# Editing a nanobody against sigma-70 region 4

The target is region 4 of sigma-70 from Anaerotignum: MTLEELREAQKISRDIIKLLDEKDKAEAAGDLAEVERLYHDMRICNYKLRTIKAAIDRIPDLRIRTAAICRYLLDMSWRDVAQHLGQEETPDGIRAALERHIRKCGGMYDE

The starting nanobody, numbered sequentially along its chain, is: EVQLVESGGGVVQPGGSLRLSCVASRIISDERPAAWYRQTPGNQRDWLATILSGGSTMYADSVKGRFTVSRDNAKNTVYLQMNSLRPEDTALYYCRDVDYLYWGQGTLVTVSS

In silico complex, binder last:
């Protein structure tokens, strides 16, 4: 899992919201073919998010895993994440620690 | 078919209390992290409270000490107990958990005299 994939989780979540709005409009218009197409697109978005969630669940460090869940899956700001992870955490500090961990895991292939 | 539904909103006087419920139509995993949000017209959705899989809780400063998030795994439900309500708490309230990535319709809370 890369940092770009983590950042993409929020965009995919926003895309699902837009697809739901478009589906409601298509239903109101009686356009059943468009409703089916929109459900198909939402299913693709859900598959991508499940892949990202599985990668987050494999992070062994509880603090880093919690930060990833809160920031990228629950849409909490870095300020709110930092405020609740420890007395000395700053928004920039927890973000940097998470990003370092992701880069290290992605580059720690030595077999 | 798989949904997360908010309920328990209504009209209440300042200083009053309400308990919101967030029910998942299906359990996929146990003790999933979940969160509550609220939104007023023309504004971004604000995070309020989070409950983690181990039961730890977090709160935005604006609601700390007044709101309590909890979970009843037997009922597949996450709650938001709201006490000491103020007119500025008037909003549409939403829940989310890590397996339900769609925003629902929310439940409306109105605090007015």
């Amino acid at each position: 899992m890369t940092l770009e994939e983590l950042r993409e989780a929020q965009k995919i979540s926003r895309d699902i919201i837009k697809l739901l709005d478009e589906k409601d409009k298509a239903e109101a218009a009686g356009d059943l073919a468009e409703v089916e197409r929109l459900y198909h697109d939402m299913r693709i978005c859900n598959y991508k998010l499940r892949t990202i969630k599985a990668a987050i669940d494999r992070i062994p460090d509880l603090r880093i895993r919690t930060a990833a869940i809160c920031r990228y899956l629950l849409d909490m700001s870095w300020r709110d994440v930092a405020q609740h992870l420890g007395q000395e955490e700053t928004p920039d500090g927890i973000r940097a620690a998470l990003e370092r961990h992701i880069r290290k895991c992605g580059g720690m292939y030595d077999e | 078919e798989v949904q997360l539904v908010e309920s328990g909103g209504g009209v209440v006087q300042p200083g009053g209390s309400l308990r919101l419920s967030c029910v998942a139509s299906r359990i996929i995993s146990d003790e999933r992290p979940a969160a509550w949000y609220r939104q007023t017209p023309g504004n971004q959705r604000d995070w309020l409270a989070t409950i983690l899989s181990g039961g730890s809780t977090m709160y935005a400063d604006s609601v700390k000490g007044r709101f309590t998030v909890s979970r009843d795994n037997a009922k597949n439900t996450v709650y938001l107990q709201m006490n000491s309500l103020r007119p500025e708490d008037t909003a549409l309230y939403y829940c989310r958990d890590v397996d339900y990535l769609y925003w629902g319709q929310g439940t409306l809370v109105t605090v007015s005299s």

Every structure and every effect on binding described here is computed, not measured.

## 1. R96W

Is the R96W mutant predicted to bind better than its parent, the starting design, worse, or equally well?

Far worse. In the parent, R96 of the binder's CDR3 loop hydrogen-bonds to target S13. With tryptophan there, the nanobody cannot be placed reliably on the target. The bulky ring may not fit where the flexible arginine does, and R96 stays.

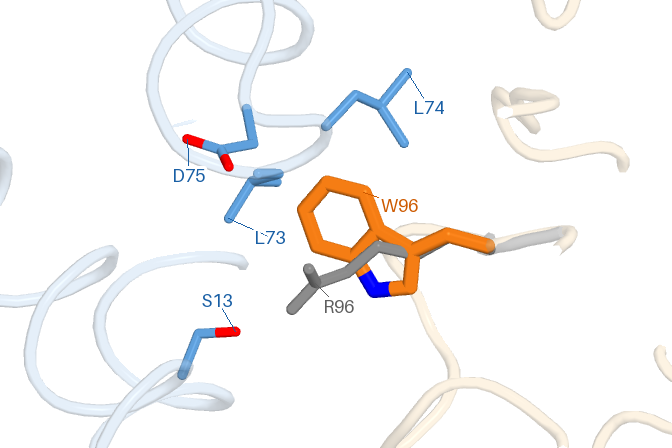
R96W laid onto the parent's pose near target S13, L73, L74 and D75, with the old side chain gray, the new one orange and target residues blue. Dashes in these pictures mark polar contacts in a single prediction; the text follows the consensus of the predictions, so the two can differ.

## 2. Y59A

Is the target expected to be bound less tightly after Y59A?

Yes, far less tightly. Y59 in CDR2 hydrogen-bonds to target H84 through its backbone. Alanine has the same backbone, so that contact does not explain why the mutant has no dependable binding position. The ring may support the nanobody's own structure. The edit is dropped.

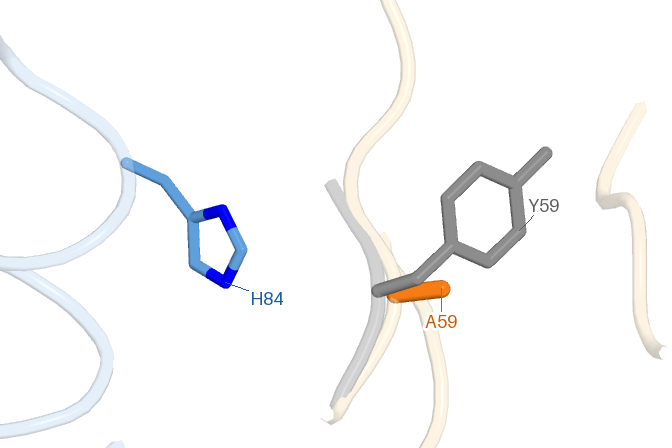
Y59A laid onto the parent's pose beside target H84.

## 3. M58E

Would you agree that the M58E mutant is a better predicted binder than the parent?

You should disagree, as it comes out worse. M58 in CDR2 rests against target C70, M76 and H84. Glutamate keeps H84 but trades the sulfur-containing pair for Q83, suggesting that a charge is unwelcome beside that nonpolar patch. The parent stands.

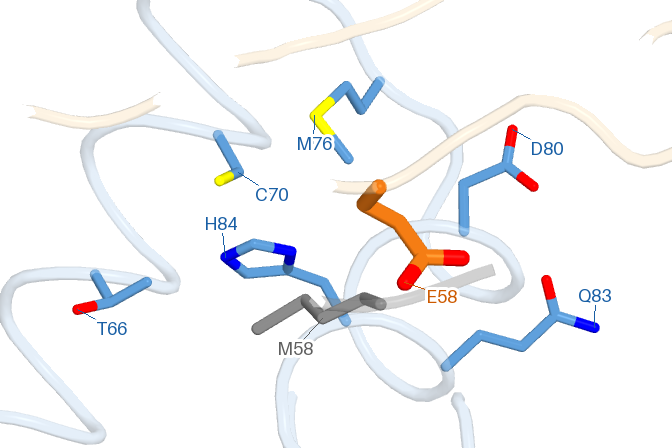
M58E with target C70, M76, D80, Q83 and H84.

## 4. M58G and D99E

If M58G and D99E are introduced, is binding predicted to drop?

Yes, steeply, and no convincing complex forms. Glycine removes the side chain that covers target C70, M76 and H84, while glutamate lengthens the CDR3 acid that pairs with target K53. Either could be responsible, and neither is kept.

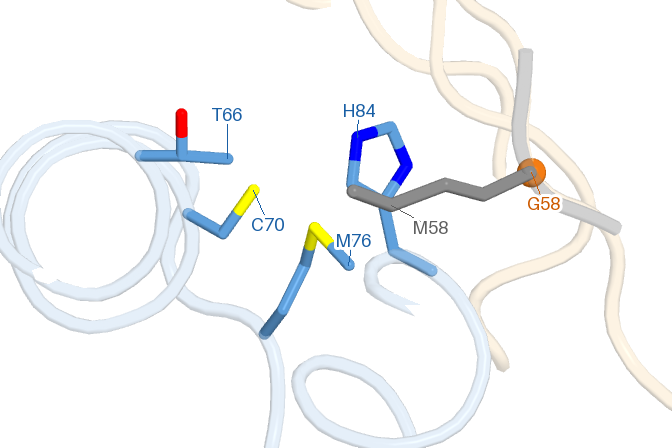
M58G with target T66, C70, M76 and H84.

## 5. Y59G and D99N

If a mutant with Y59G and D99N were built, would it outbind the parent?

Probably not; it is predicted to fall far short. Its placement on the target is too uncertain to read new contacts. Asparagine lacks the charge for a salt bridge to target K53, but Y59A suggests that losing the binder's ring could be enough. Both edits are discarded.

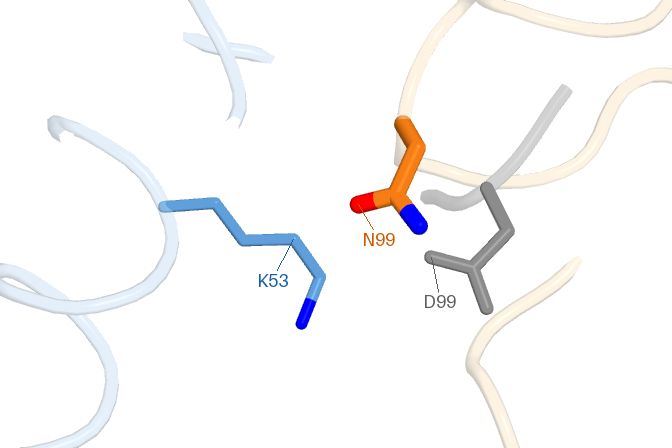
D99N beside target K53.

## 6. L101F and Y102T

Better, worse or tied: which describes the predicted binding with L101F and Y102T?

Better. In CDR3, L101 touches only target L49, whereas F101 lies against N46, L49, R50 and L73 and makes a backbone hydrogen bond to N46. Next door, Y102 contacts target I16, L20 and N46, but T102 only grazes M42 and N46. Binder W103 picks up target L20.

The broad ring plausibly covers this surface better, perhaps helped by a smaller neighbour, though the two effects cannot be separated. This mutant becomes the parent.

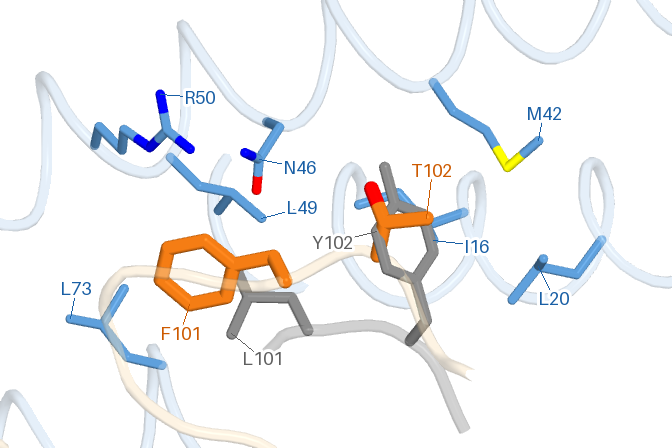
L101F and Y102T with target I16, L20, M42, N46, L49, R50 and L73.

## 7. P33E

Does the modelled grip on the target loosen after P33E?

No, it tightens. P33 in CDR1 sits against target I69, while glutamate forms a salt bridge with target K53. Other contacts shift too: framework Q44 and R45 meet target I17 and L20, and binder T50 takes over target L74 from binder A35 and Y37. The charge pair, the resettling or both may supply the gain. P33E is carried forward.

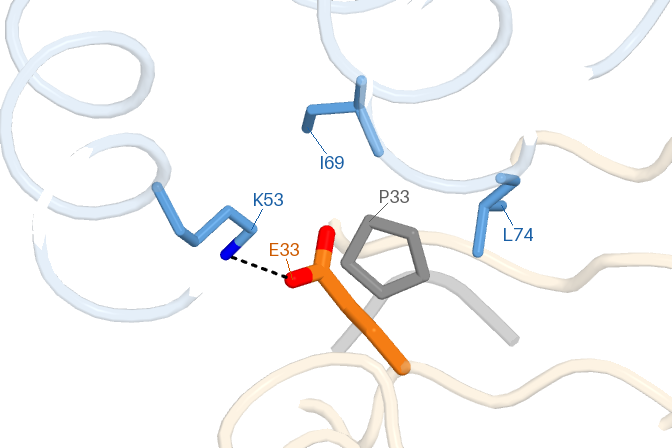
P33E with target K53, I69 and L74.

## 8. M58S and D99P

Is it fair to claim that M58S with D99P improves on the parent?

No, predicted binding is about equal. Serine gives up methionine's contacts with target C70 and M76 but hydrogen-bonds to H84. Proline loses the salt bridge to target K53 and merely brushes R50. The edits may each be neutral or may cancel, and the parent is unchanged.

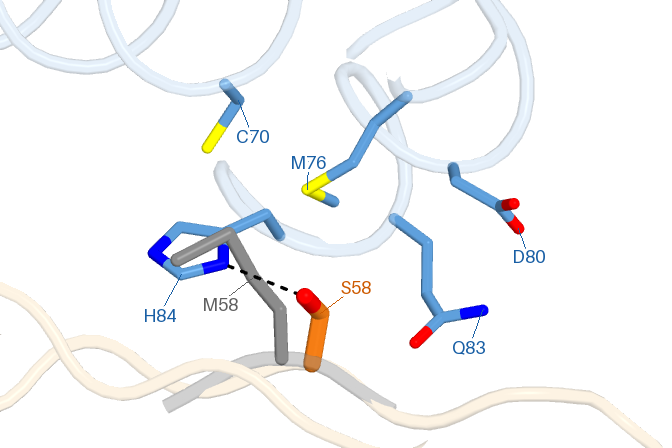
M58S with target C70, M76, D80, Q83 and H84.

## 9. R96S

Suppose R96S is introduced. Does predicted binding fall?

Yes, by a wide margin. In this parent, binder R96 only skims target I16, L49, L73 and L74, and serine makes no lasting contact. Such light contacts hardly explain the loss. Since tryptophan also fares badly, arginine may help hold CDR3 in shape. It is retained.

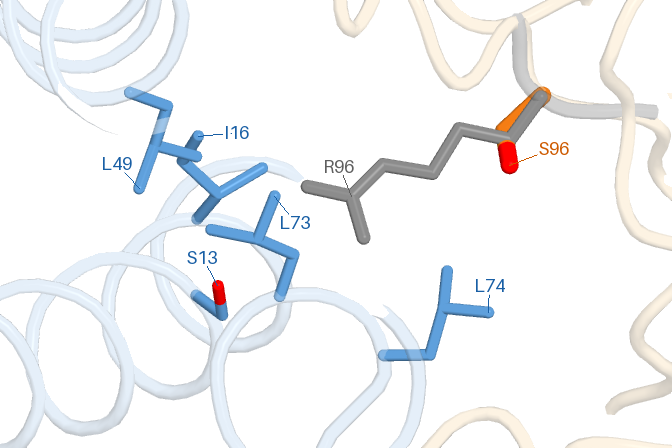
R96S with target S13, I16, L49, L73 and L74.

## 10. D99R and F101I

Would a nanobody built with D99R and F101I beat the parent at binding?

Probably not; it is predicted to be weaker. Arginine replaces the salt bridge to target K53 with a faint touch on R50 and K53, both positive like itself. Isoleucine keeps target L49 but loses the ring's contacts with N46, R50, K53 and L73. Either change could cost binding, and neither is adopted.

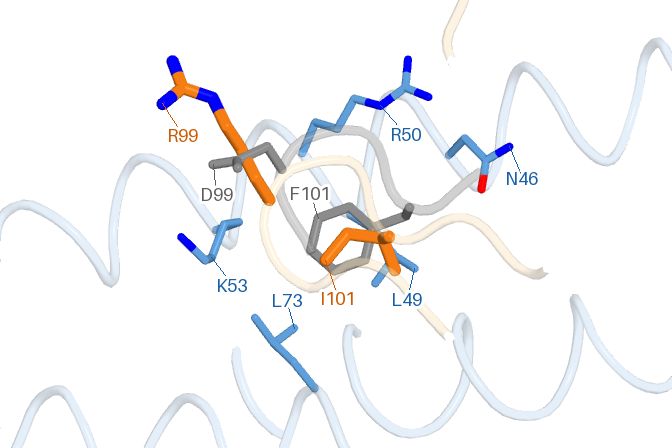
F101I and D99R with target N46, L49, R50, K53 and L73.

## 11. L52I and F101E

Would you tag the mutant with L52I and F101E as better, worse or a tie?

Worse, with a large predicted loss. In CDR2, isoleucine holds target T66 but loses I69. E101 preserves the backbone bond to target N46 and still meets L49 and R50, yet lets go of K53 and L73. Both edits shed hydrophobic contact, a plausible cause, and both are set aside.

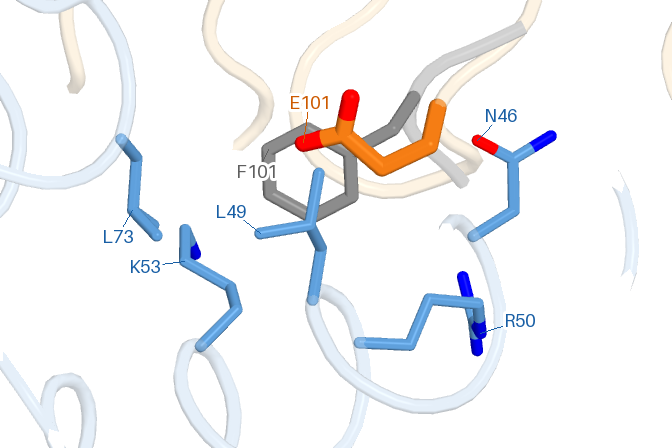
F101E with target N46, L49, R50, K53 and L73.

## 12. T50I and L52A

Will the target be held less tightly after T50I and L52A?

Yes, much less tightly in the prediction. Binder position 50 in CDR2 touches target L74 with either side chain, but alanine at 52 no longer reaches target T66 and I69. That makes the shortened leucine the likelier cause. The parent remains.

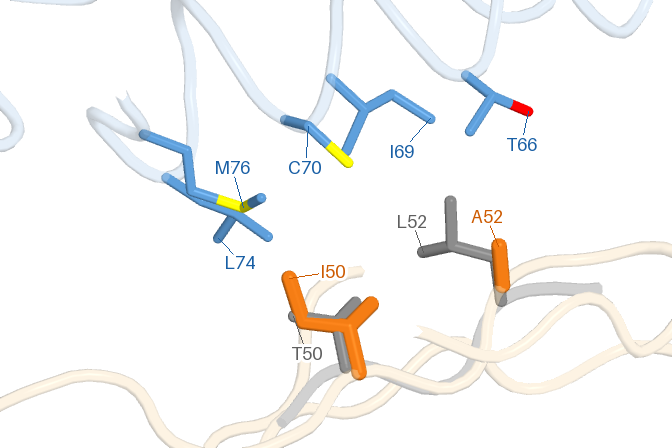
T50I and L52A with target T66, I69, C70, L74 and M76.

## 13. D99E

Someone claims that D99E alone gives a better binder than the parent. Do you agree?

The prediction disagrees, putting them about level. D99 pairs with target K53 but also lies near the negative target D57. Glutamate leaves both and just grazes target R50, so lost attraction may be offset by relieved repulsion. This hints that M58G drives the loss in mutant 4, although that parent differs. D99 stays.

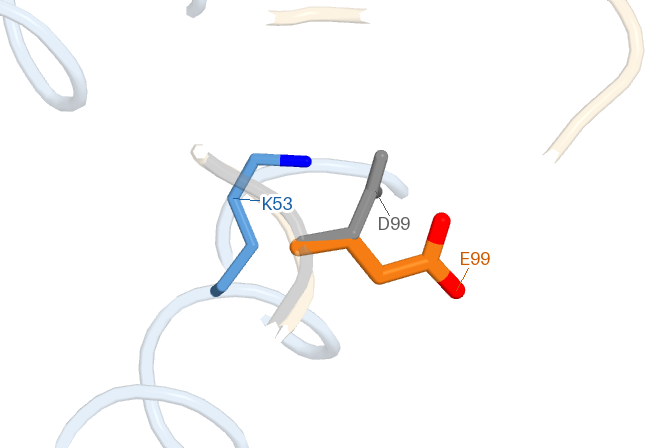
D99E beside target K53.

## 14. T50I and D99M

Assume T50I and D99M go in together. Is binding expected to weaken?

No, it is expected to stay about level. I50 keeps the contact with target L74, while M99 gives up the bridge to target K53 and scarcely reaches R50. Neither edit is kept, but tolerance of T50I here strengthens the case against L52A in mutant 12.

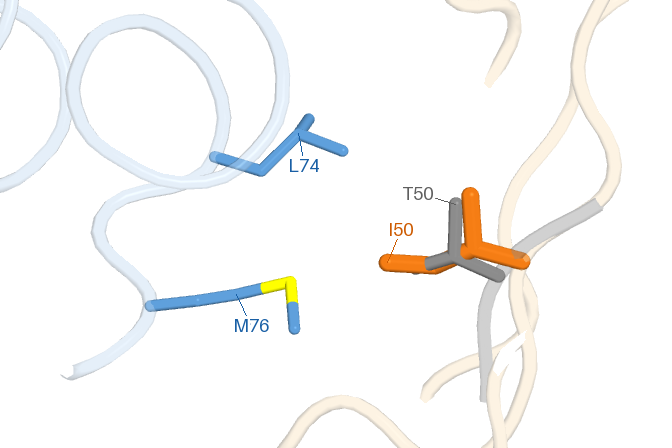
T50I with target L74 and M76.

## 15. M58S and Y59F

Were M58S and Y59F built in, would the mutant bind better than the parent?

Most likely yes, according to the prediction. Serine again exchanges target C70 and M76 for a hydrogen bond to H84, and binder T50, L52 and S56 gather against that histidine. Y59 has no lasting target contact in this parent, and F59 only brushes target Q83. Binder D61 also loses a close approach to the like-charged target D80.

M58S merely ties when paired with D99P, so Y59F may contribute, though its own contact does not show how. Both edits enter the parent.

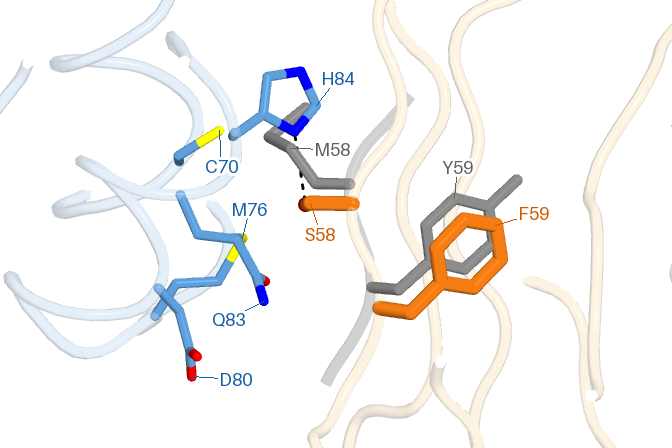
M58S and Y59F with target C70, M76, D80, Q83 and H84.

## 16. L52G and S58T

Does L52G with S58T count as a gain, a loss or a tie?

A large loss in predicted binding. Threonine preserves the hydrogen bond to target H84, but glycine abandons target T66 and I69 and hardly meets H84. The bridge from binder E33 to target K53 also disappears. Losing leucine is again the likelier cause, though it is not isolated. Both edits are dropped.

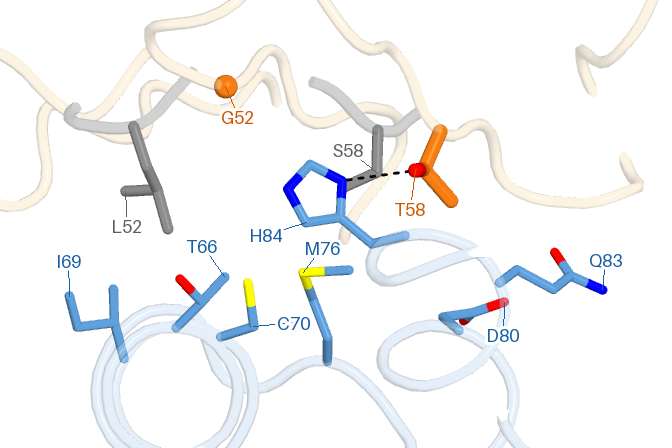
S58T and L52G with target T66, I69, Q83 and H84.

## 17. S58G and V98L

Is the target bound more loosely after S58G and V98L?

No, it is modelled as about equally tight. Glycine hydrogen-bonds to target H84 through its backbone, perhaps standing in for serine, so it is tolerated at 58 in this setting. In CDR3, leucine touches target L74 just as valine does. The parent is kept.

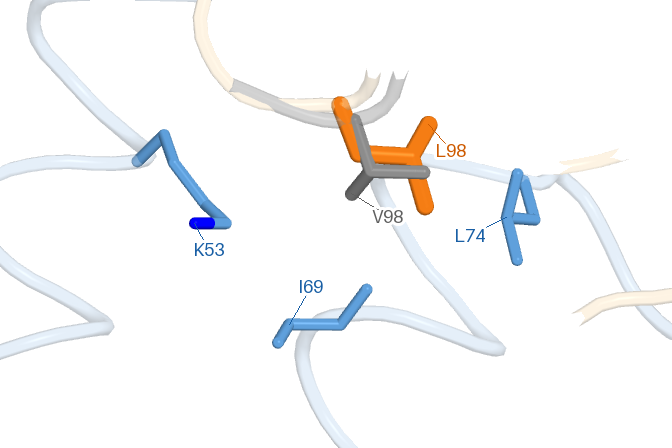
V98L with target K53, I69 and L74.

## 18. D99G

Would you accept the claim that D99G strengthens binding?

You should not, since computed binding is about the same. Glycine loses both the attraction to target K53 and the repulsion from target D57, leaving a faint contact with R50. Binder E33 already pairs with that lysine in the parent, which may make D99 dispensable. The edit is not taken up.

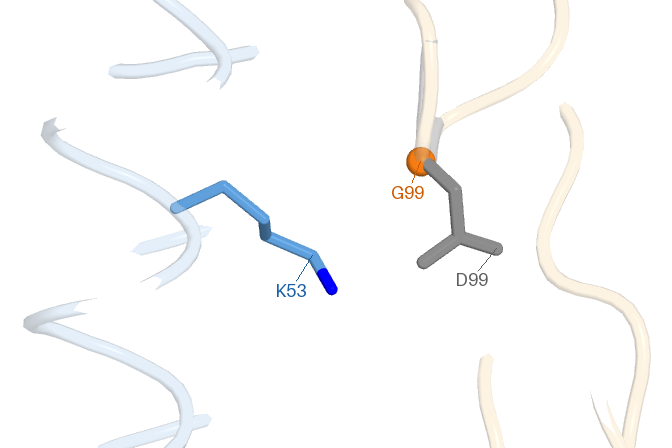
D99G beside target K53.

## What the target wants from a binder

The best design is mutant 15, which carries P33E, M58S, Y59F, L101F and Y102T and is predicted to bind far better than the start.

Its sequence is: EVQLVESGGGVVQPGGSLRLSCVASRIISDEREAAWYRQTPGNQRDWLATILSGGSTSFADSVKGRFTVSRDNAKNTVYLQMNSLRPEDTALYYCRDVDYFTWGQGTLVTVSS

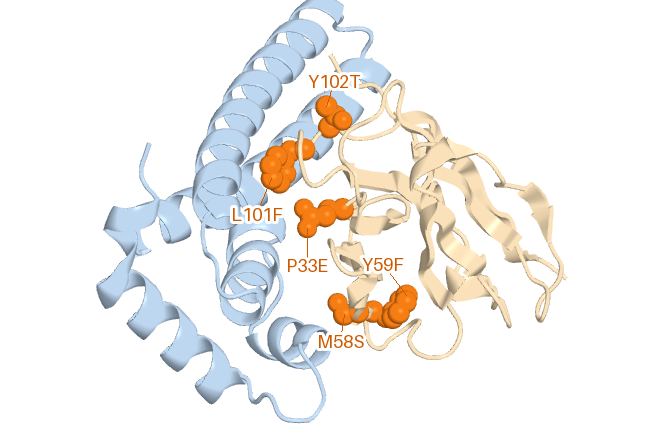
The final complex, with the target pale blue, the binder pale orange and side chains that differ from the start as orange spheres.

The predictions favor hydrophobic side chains against the target's helices. Binder F101 spreads over target N46, L49, R50, K53 and L73, and binder L52 reaches target T66, I69 and H84. Every mutant replacing either fares worse, although each carries a second edit. The framework extends the interface, with W47 on target M76 and D80, and W103 on target I16, I17 and L20.

Among polar contacts, they favor glutamate at binder 33 to pair with target K53, and a small, uncharged residue at binder 58 that hydrogen-bonds to target H84. They also favor keeping arginine at binder 96 and an aromatic ring at 59, possibly for structural support, since neither side chain touches the target much in the best design.

Binder position 99 is permissive once E33 and F101 are present, and 50 and 98 appear to accept isoleucine and leucine respectively. The binder edits to avoid, going by the predictions, are shrinking or reshaping L52, removing the ring at 59 or 101, replacing R96, and putting glutamate at 58 or possibly arginine at 99.